Biochemist: A tryptophan in one helix stands out at this site on the DUF2750 domain-containing protein from Tenderia.

The target reads: MSKPLSTTELDAIERMPAEQRYDYFIRKTVELKQVWGLAGDEGWVILTEAGEEHLPVWPHREMAAAWASGEFADCQPQAIPLTDWLDKWLPGMERDELLPAVCPDKEGDCIIVAAAELLHETHAAGAQ

The starting minibinder reads: QLPEDFEFSGISEEEYRRIKERGRYHVKIQMEGGELVIIIYDEEGLQARVRVERVLADPDFQR

Structure prediction before any mutation:
Amino acid sequence: MSKPLSTTELDAIERMPAEQRYDYFIRKTVELKQVWGLAGDEGWVILTEAGEEHLPVWPHREMAAAWASGEFADCQPQAIPLTDWLDKWLPGMERDELLPAVCPDKEGDCIIVAAAELLHETHAAGAQ
Amino acid sequence: QLPEDFEFSGISEEEYRRIKERGRYHVKIQMEGGELVIIIYDEEGLQARVRVERVLADPDFQR
Repeated sequence: MSKPLSTTELDAIERMPAEQRYDYFIRKTVELKQVWGLAGDEGWVILTEAGEEHLPVWPHREMAAAWASGEFADCQPQAIPLTDWLDKWLPGMERDELLPAVCPDKEGDCIIVAAAELLHETHAAGAQ
Repeated sequence: QLPEDFEFSGISEEEYRRIKERGRYHVKIQMEGGELVIIIYDEEGLQARVRVERVLADPDFQR
């Protein structure tokens, strides 16, 4: 089990530019062996727009939990094991044109990438 | 008066496709006037504002 983030650590991550949080996400998901999304009783939170679908994901439960309010108050953080993320989620997301929205901060800033690109970069970071 | 355009606000469809073709882009996900929106940026200062809907889905690939 990973240790809870301190308030100081959370603040430091939230102050990173979105590009730095993207790199942080890759390193931490490899280190902690899990990815966090938001889920409710009916399934996982996906944001849909004209022909595009986005899956918000975080490296820490606490960051995802900060989004479990307002429009997402009926949802909660839910973990995806890294092996499922790499073997099932990212390949399936690429086929379904579902793009990860990587580590939105409290202001909603993040990087969106192709699932195949994130898969490749996560393997390169030593996901084995 | 600004239209309630959900797509390509402030940029052309061609410019929107160029942003998407980079395969990596910066966004801001936020509430505006009770609606959830994604604002898409590029390095040249172009922006698209798109209304999004939250859905709950159970993807087959995760099973």

How do they meet?

Structural biologist: Binder strands pair with two stretches of target backbone, Trp44 to Thr48 and Gly108 to Ala114, while the binder's Phe61 rests on that helical tryptophan, Trp89. All structures and binding effects here are computed predictions, not laboratory measurements. Mutated residues are always the binder's, and the partners they touch are the target's.

Biochemist: What comes of arginine 24 to tyrosine with glutamine 62 to isoleucine?

Structural biologist: Strand residue Arg24 lies against Tyr22 and Val113 and forms salt bridges with Glu117 and Glu121; Gln62, in the tail, grazes Lys88 and Trp89. The pair is predicted to be tolerated, without gain, so the starting design remains the template, our running best. Tyr24 contacts Tyr22 and Ile111, and Ile62 meets Trp89, perhaps offsetting the lost salt bridges.

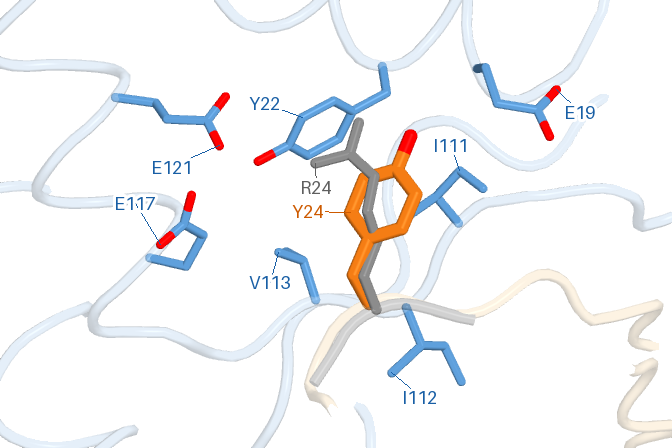
Arginine 24 to tyrosine near Tyr22, Ile111 and Glu117, with the old side chain gray, the new one orange and target residues blue. Throughout, dashed lines are the polar contacts of just the one model drawn; the text follows the consensus of the predictions, so the two can differ.

Biochemist: And glutamine 47 to glutamate?

Structural biologist: This strand position has no lasting partner. Predicted binding is unchanged, and the template stays. Glutamate finds no partner either, which probably explains why.

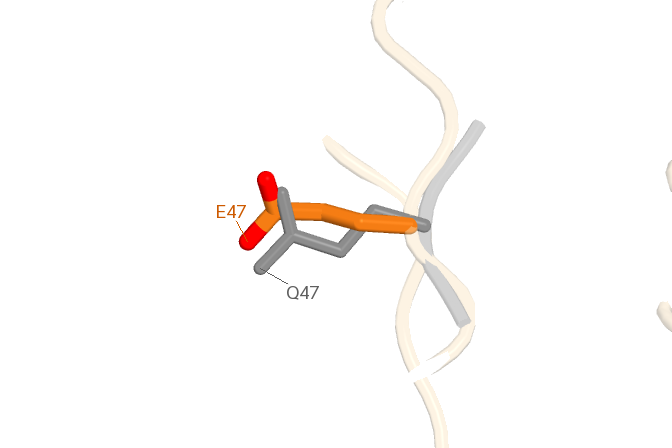
Glutamine 47 to glutamate, with no target residue close enough to draw.

Biochemist: What about lysine 28 to arginine, valine 55 to threonine and alanine 57 to arginine?

Structural biologist: Lys28 pairs with Asp109. Val55 and Ala57 bond to the backbone of Ile46 and Trp44, with the valine nestled against Ile46 and Thr48. The set is predicted to be tolerated but is not kept. Thr55 loses that packing, while Arg28 retains Asp109 and Arg57 reaches the target's Ile46 and Glu53, possibly compensating.

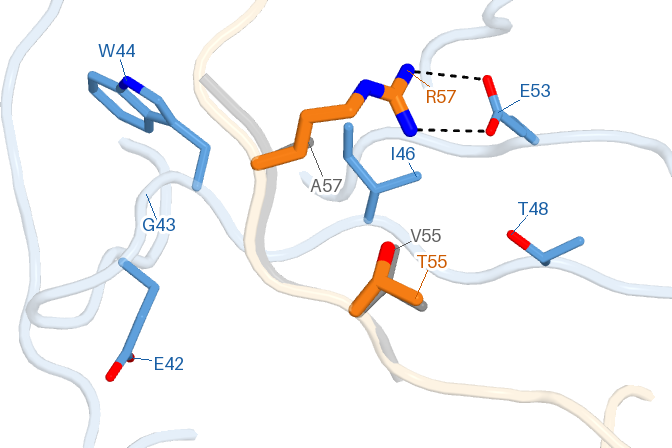
Alanine 57 to arginine and valine 55 to threonine beside target Trp44, Ile46, Thr48 and Glu53.

Biochemist: How do glutamate 4 to alanine and valine 52 to alanine fare?

Structural biologist: Both sit in loops, Glu4 free of the target and Val52 against Thr48 and Glu49. This variant is predicted to bind more tightly and becomes the template. Ala52 only skims those residues, and the binder's Ile38 gains Glu49 while its Arg54 loses Leu47. These contacts do not clearly explain the gain.

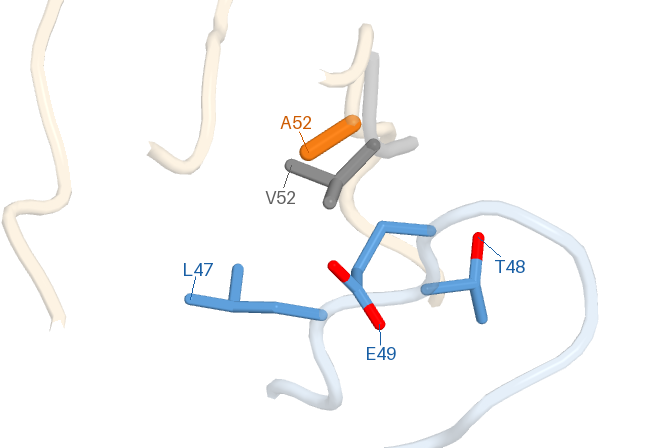
Valine 52 to alanine beside Leu47, Thr48 and Glu49.

Biochemist: Take tyrosine 25 to glutamine, isoleucine 29 to methionine and alanine 57 to leucine.

Structural biologist: All three pair with target backbone; Tyr25 also covers Ile112, and Ile29 touches Leu47 and Trp67. The predicted loss is large, so none is kept. Gln25 adds a hydrogen bond to Glu52, Leu57 leans on Trp44 and Ile46, and Met29 trades Trp67 for Pro104. Losing the aromatic ring or the branched isoleucine's fit may be responsible.

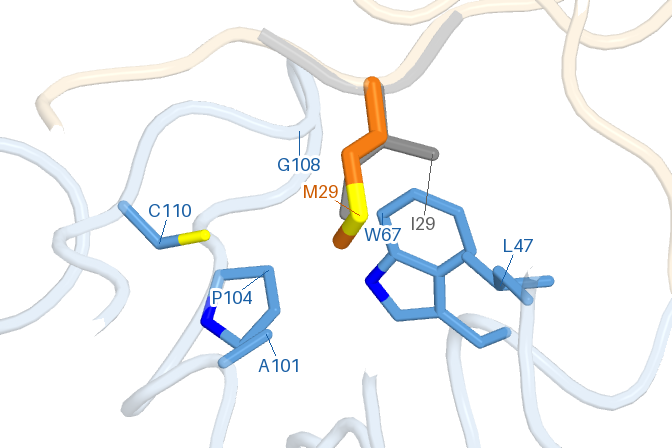
Isoleucine 29 to methionine among Leu47, Trp67 and Pro104.

Biochemist: And lysine 20 to tyrosine with phenylalanine 61 to asparagine?

Structural biologist: From the binder's helix, Lys20 forms a salt bridge with Glu49 and contacts Glu52 and His54. Phe61 covers Trp89, Gly92 and Met93. The pair is predicted to be severely damaging and is dropped. Tyr20 reaches Glu52 and Leu99 without the salt bridge, and Asn61 holds nothing. A small amide is probably poor cover for that hydrophobic patch, though either mutation could contribute.

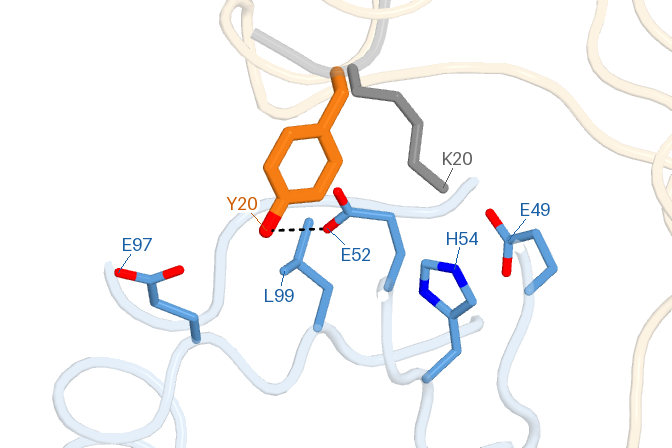
Lysine 20 to tyrosine near Glu49, Glu52, His54 and Leu99.

Biochemist: What of tyrosine 16 to aspartate, arginine 24 to glutamine and leucine 56 to asparagine?

Structural biologist: Helical Tyr16 hydrogen-bonds to Glu49 and touches Ala50, Arg24 pairs with Glu117, and Leu56 lies over Glu42, Gly43 and Val45. The variant is predicted to bind more weakly than the template. Asn56 adds a bond to the Gly43 backbone, but Gln24 touches only Ile111 and Asp16 disengages. An acid plausibly makes a poor neighbor for Glu49.

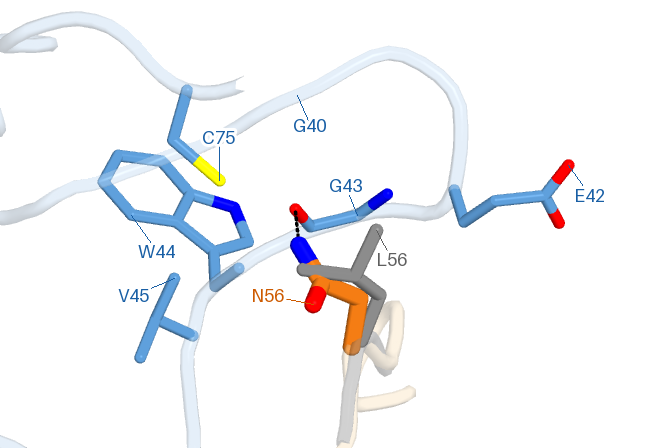
Leucine 56 to asparagine beside Glu42, Gly43, Trp44 and Val45.

Biochemist: What does histidine 26 to arginine do?

Structural biologist: His26 sits on a pairing strand, against Ile111. The mutation is predicted to be advantageous and joins the template. Arg26 forms a salt bridge with Asp109, and the binder's Lys28 now packs there too. A long, positively charged side chain seems to suit this acidic spot better than a mostly neutral histidine.

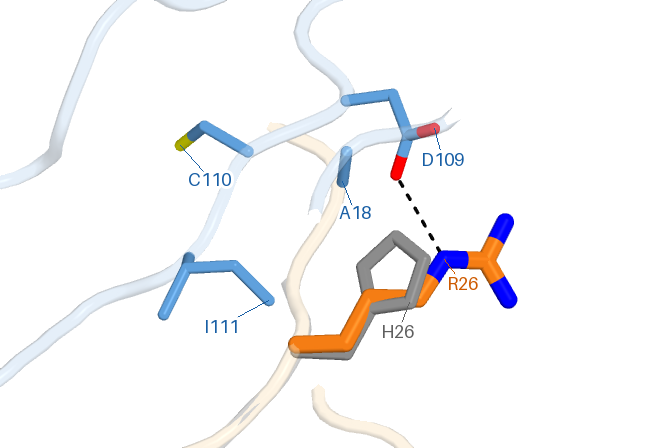
Histidine 26 to arginine near Asp109 and Ile111.

Biochemist: And arginine 51 to glutamine with glutamate 53 to tyrosine?

Structural biologist: Arg51 brushes Thr48 through Ala50, and Glu53 bonds to Thr48 through its backbone. Predicted binding holds level, leaving the template alone. Gln51 stays peripheral, and Tyr53 loses a bond to Thr48 but preserves the strand pairing, which presumably matters more.

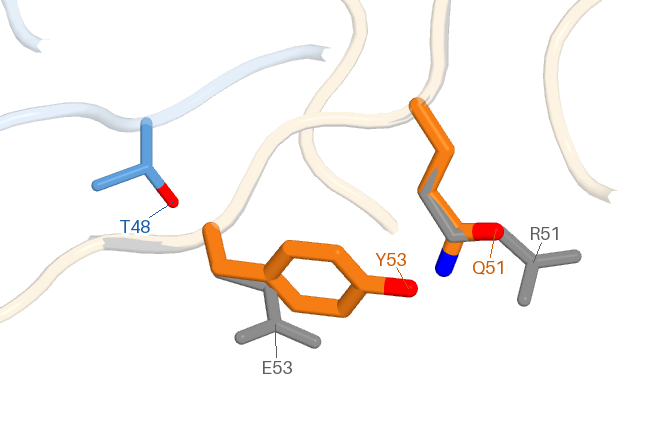
Glutamate 53 to tyrosine and arginine 51 to glutamine beside Thr48.

Biochemist: How about tyrosine 16 to leucine with glycine 23 to tyrosine?

Structural biologist: Tyr16 bonds to Glu49, and loop residue Gly23 to the Ala114 backbone. The variant is predicted to bind far more weakly and is discarded. It cannot be placed reliably on the target, so its contacts are unknown. The loop may need glycine's small size and flexibility, but leucine also removes Tyr16's hydroxyl.

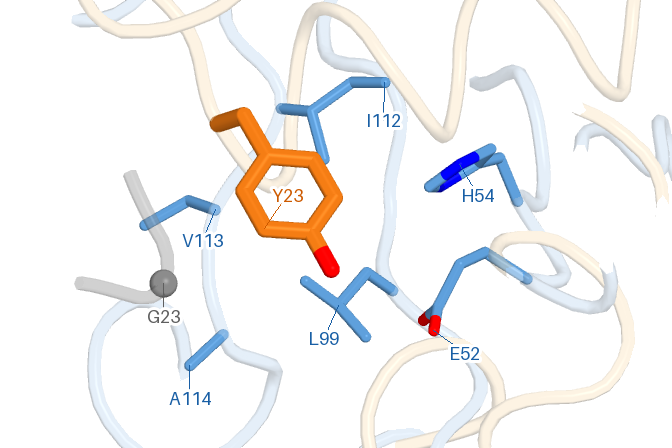
Glycine 23 to tyrosine, overlaid on the template's pose, near Leu99, Val113 and Ala114.

Biochemist: What follows from arginine 54 to leucine and aspartate 60 to tyrosine?

Structural biologist: Strand residue Arg54 touches Phe72 and pairs with Asp74; Asp60, in the tail, has no regular partner. Together they are predicted to be tolerated, and the template stands. Leu54 settles against Val45, Leu47 and Phe72, and Tyr60 against Asp96. Hydrophobic packing may substitute for the salt bridge.

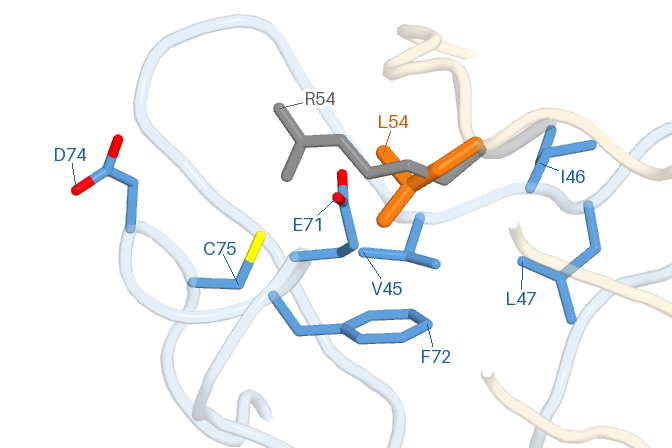
Arginine 54 to leucine among Val45, Leu47, Phe72 and Asp74.

Biochemist: And lysine 20 to asparagine with aspartate 60 to glutamine?

Structural biologist: Lys20 engages Glu49 and Glu52, while Asp60 is free. This brings a predicted loss and is not kept. Asn20 hardly reaches Glu52, and Gln60 remains free, so the missing salt bridge to Glu49 is the likelier cause.

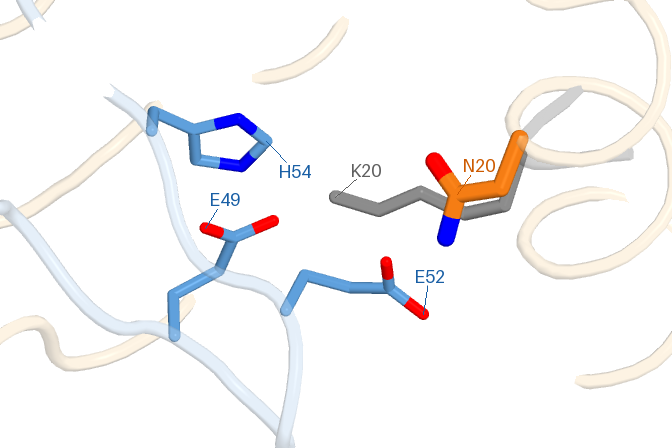
Lysine 20 to asparagine near Glu49, Glu52 and His54.

Biochemist: What about proline 3 to alanine and arginine 63 to alanine?

Structural biologist: Near opposite ends of the chain, Pro3 touches Ala50 and Arg63 grazes Lys88. The predicted effect is neutral, so the template stays. Neither alanine holds the target, though the binder's Lys28 gains a salt bridge with Glu107. The old side chains probably contribute little.

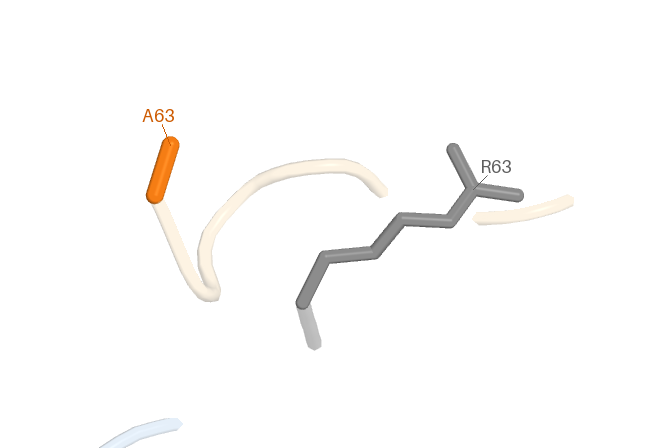
Arginine 63 to alanine, with the old binder overlaid on the new pose and no target residue near enough to draw.

Biochemist: Consider tyrosine 25 to tryptophan, arginine 26 to asparagine and valine 50 to tyrosine.

Structural biologist: These strand residues contact Ile112, Asp109 and Glu49, respectively. The combination is predicted to be damaging and is set aside. Trp25 adds Leu99 and Tyr50 keeps Glu49, but Asn26 gives up the salt bridge, and the binder's Lys28 loses its packing. That fits a role for charge at position 26 without isolating it.

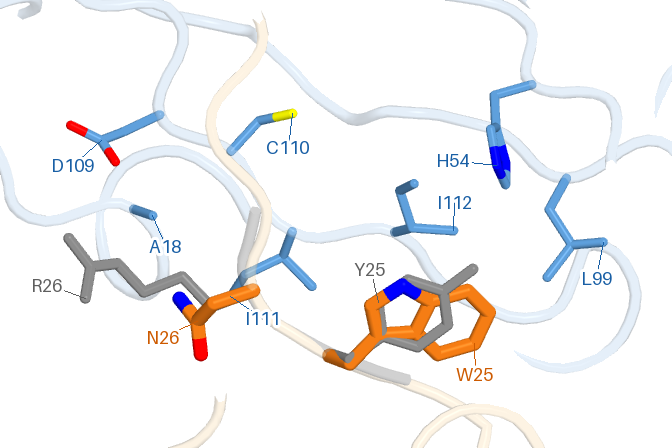
Tyrosine 25 to tryptophan and arginine 26 to asparagine near Leu99, Asp109 and Ile112.

Biochemist: And aspartate 58 to glutamate?

Structural biologist: Loop residue Asp58 just brushes Glu42. No real change is predicted, and the template holds. The longer Glu58 reaches Gly43, apparently too modest a contact to matter.

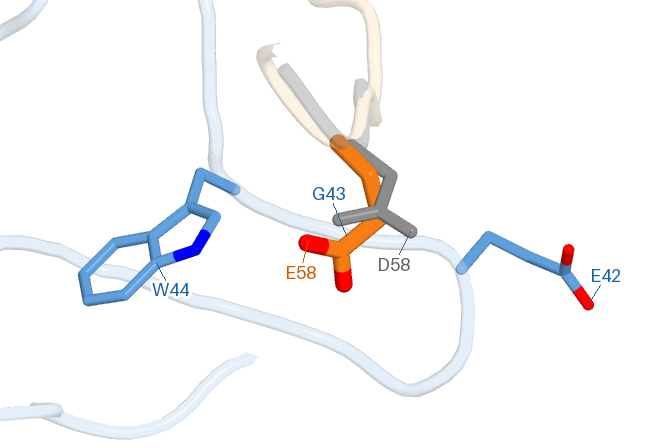
Aspartate 58 to glutamate beside Glu42, Gly43 and Trp44.

Biochemist: How do isoleucine 11 to methionine, glutamate 53 to arginine and glutamine 62 to alanine fare?

Structural biologist: Loop residue Ile11 has no stable contact, Glu53 pairs with Thr48, and Gln62 bonds to Trp44 and touches Trp89. There is a predicted gain, and all three enter the template. Met11 stays free, Arg53 keeps the backbone pairing and Ala62 keeps Trp89. The binder's Phe61 and Arg63 gain Lys88, and its Ala57 gains Ile46. The tail may settle better, or the charge reversal may suit this acidic target; the credit cannot be divided.

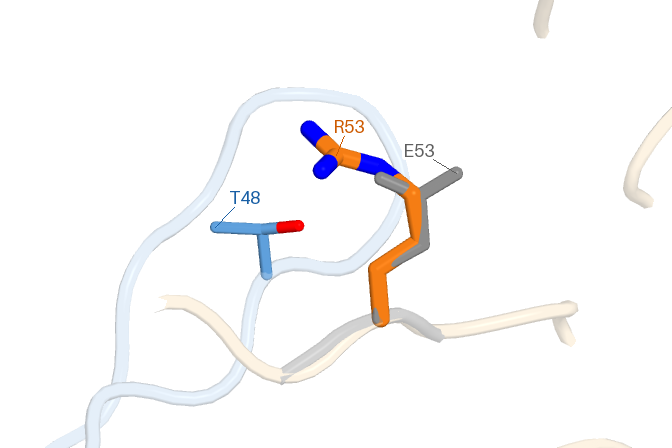
Glutamate 53 to arginine beside Thr48.

Biochemist: What of tyrosine 25 to phenylalanine, arginine 53 to glutamate and arginine 54 to tryptophan?

Structural biologist: Tyr25 covers Ile112, Arg53 pairs with Thr48, and Arg54 meets Phe72 and Asp74. The set is predicted to be tolerated, without replacing the template. Phe25 and Glu53 keep those partners, and Trp54 spreads over Val45, Leu47 and Phe72. The hydroxyl at 25 and both positive charges therefore look dispensable, at least in this combination.

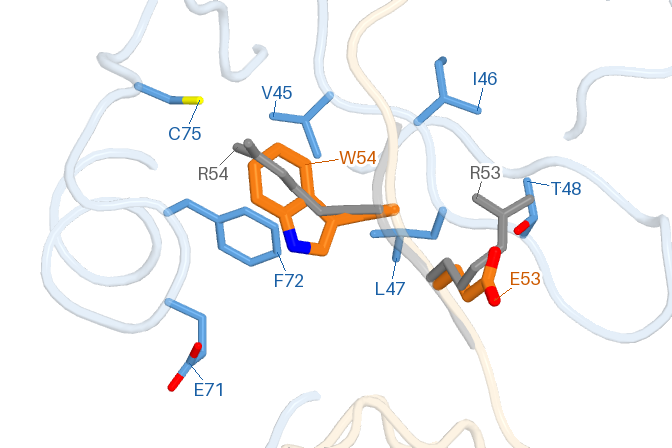
Arginine 54 to tryptophan and arginine 53 to glutamate near Val45, Leu47, Thr48 and Phe72.

Biochemist: And phenylalanine 6 to leucine, tyrosine 16 to histidine and arginine 24 to tyrosine?

Structural biologist: Strand residue Phe6 rests on Ala50, Tyr16 bonds to Glu49, and Arg24 bridges to Glu117 and Glu121. A large predicted loss leaves the template in place. Leu6 and His16 disengage, Tyr24 keeps only Ile111 and Val113, and the binder's Lys20 loses Glu49. Since Tyr24 is tolerated in another variant, I suspect the loosened hold around Glu49 and Ala50.

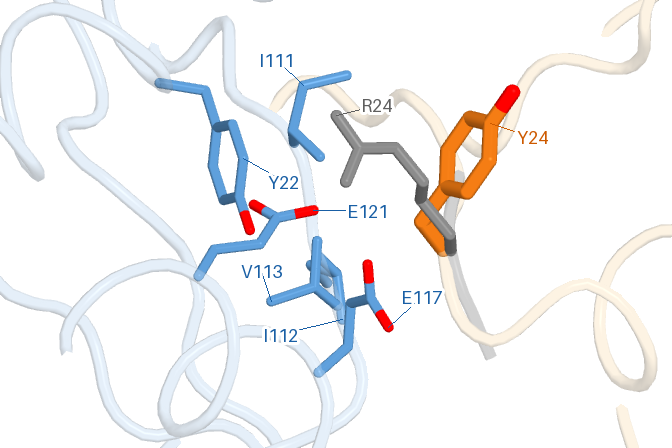
Arginine 24 to tyrosine near Ile111, Val113, Glu117 and Glu121.

Biochemist: What about tyrosine 25 to glutamate, valine 27 to isoleucine and alanine 57 to tyrosine?

Structural biologist: Tyr25 and Val27 lie against Ile112, and Ala57 against Ile46. The variant is predicted to bind more weakly and is not adopted. Strand pairing survives, Ile27 adds packing with Cys110, and Tyr57 reaches Leu98 and Asp96, but the binder's Arg24 and Arg63 lose Tyr22 and Lys88. Placing a charge against hydrophobic Ile112 may outweigh the additions.

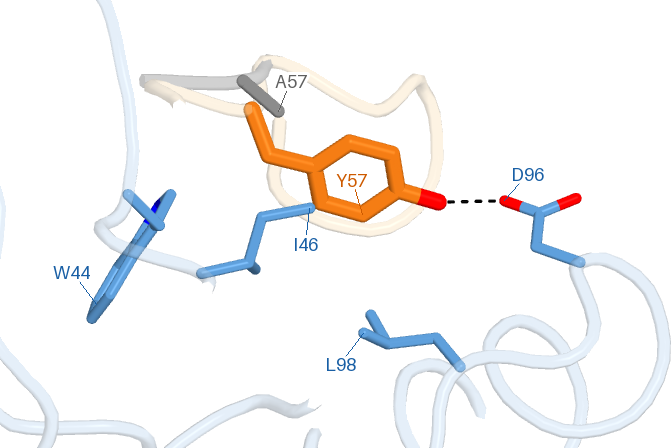
Alanine 57 to tyrosine among Trp44, Ile46, Asp96 and Leu98.

Biochemist: Which design is best overall?

Structural biologist: The one carrying Ala4, Met11, Arg26, Ala52, Arg53 and Ala62. It is predicted to bind far more tightly than the start, with a confidently modelled interface.

Its sequence is: QLPADFEFSGMSEEEYRRIKERGRYRVKIQMEGGELVIIIYDEEGLQARVRARRVLADPDFAR

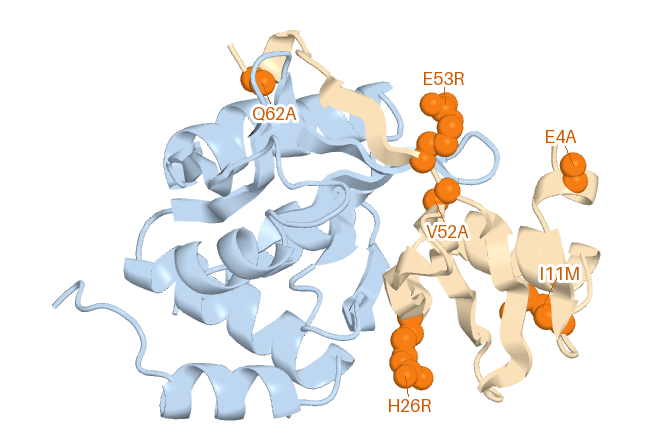
The final complex, with the target pale blue, the binder pale orange and side chains that differ from the start as orange spheres.

Biochemist: So what does this target want from a binder?

Structural biologist: The predictions favor backbone pairing along both target stretches, supported by hydrophobic side chains: tyrosine or phenylalanine at binder position 25 over Ile112, Ile29 against Leu47 and Trp67, and Phe61 on Trp89 and Met93. Around these, they favor partners for the target's acids, with Arg26 facing Asp109, and Lys20 and Tyr16 holding Glu49. Of these preferences, only Arg26 rests on a mutation made alone. Position 54 accepts arginine or a sizeable hydrophobic residue, and alanine suffices at 52 and 62. The predictions argue against loosening the hold on Glu49, adding bulk at Gly23, or replacing the rings at 25 and 61 with amides or acids.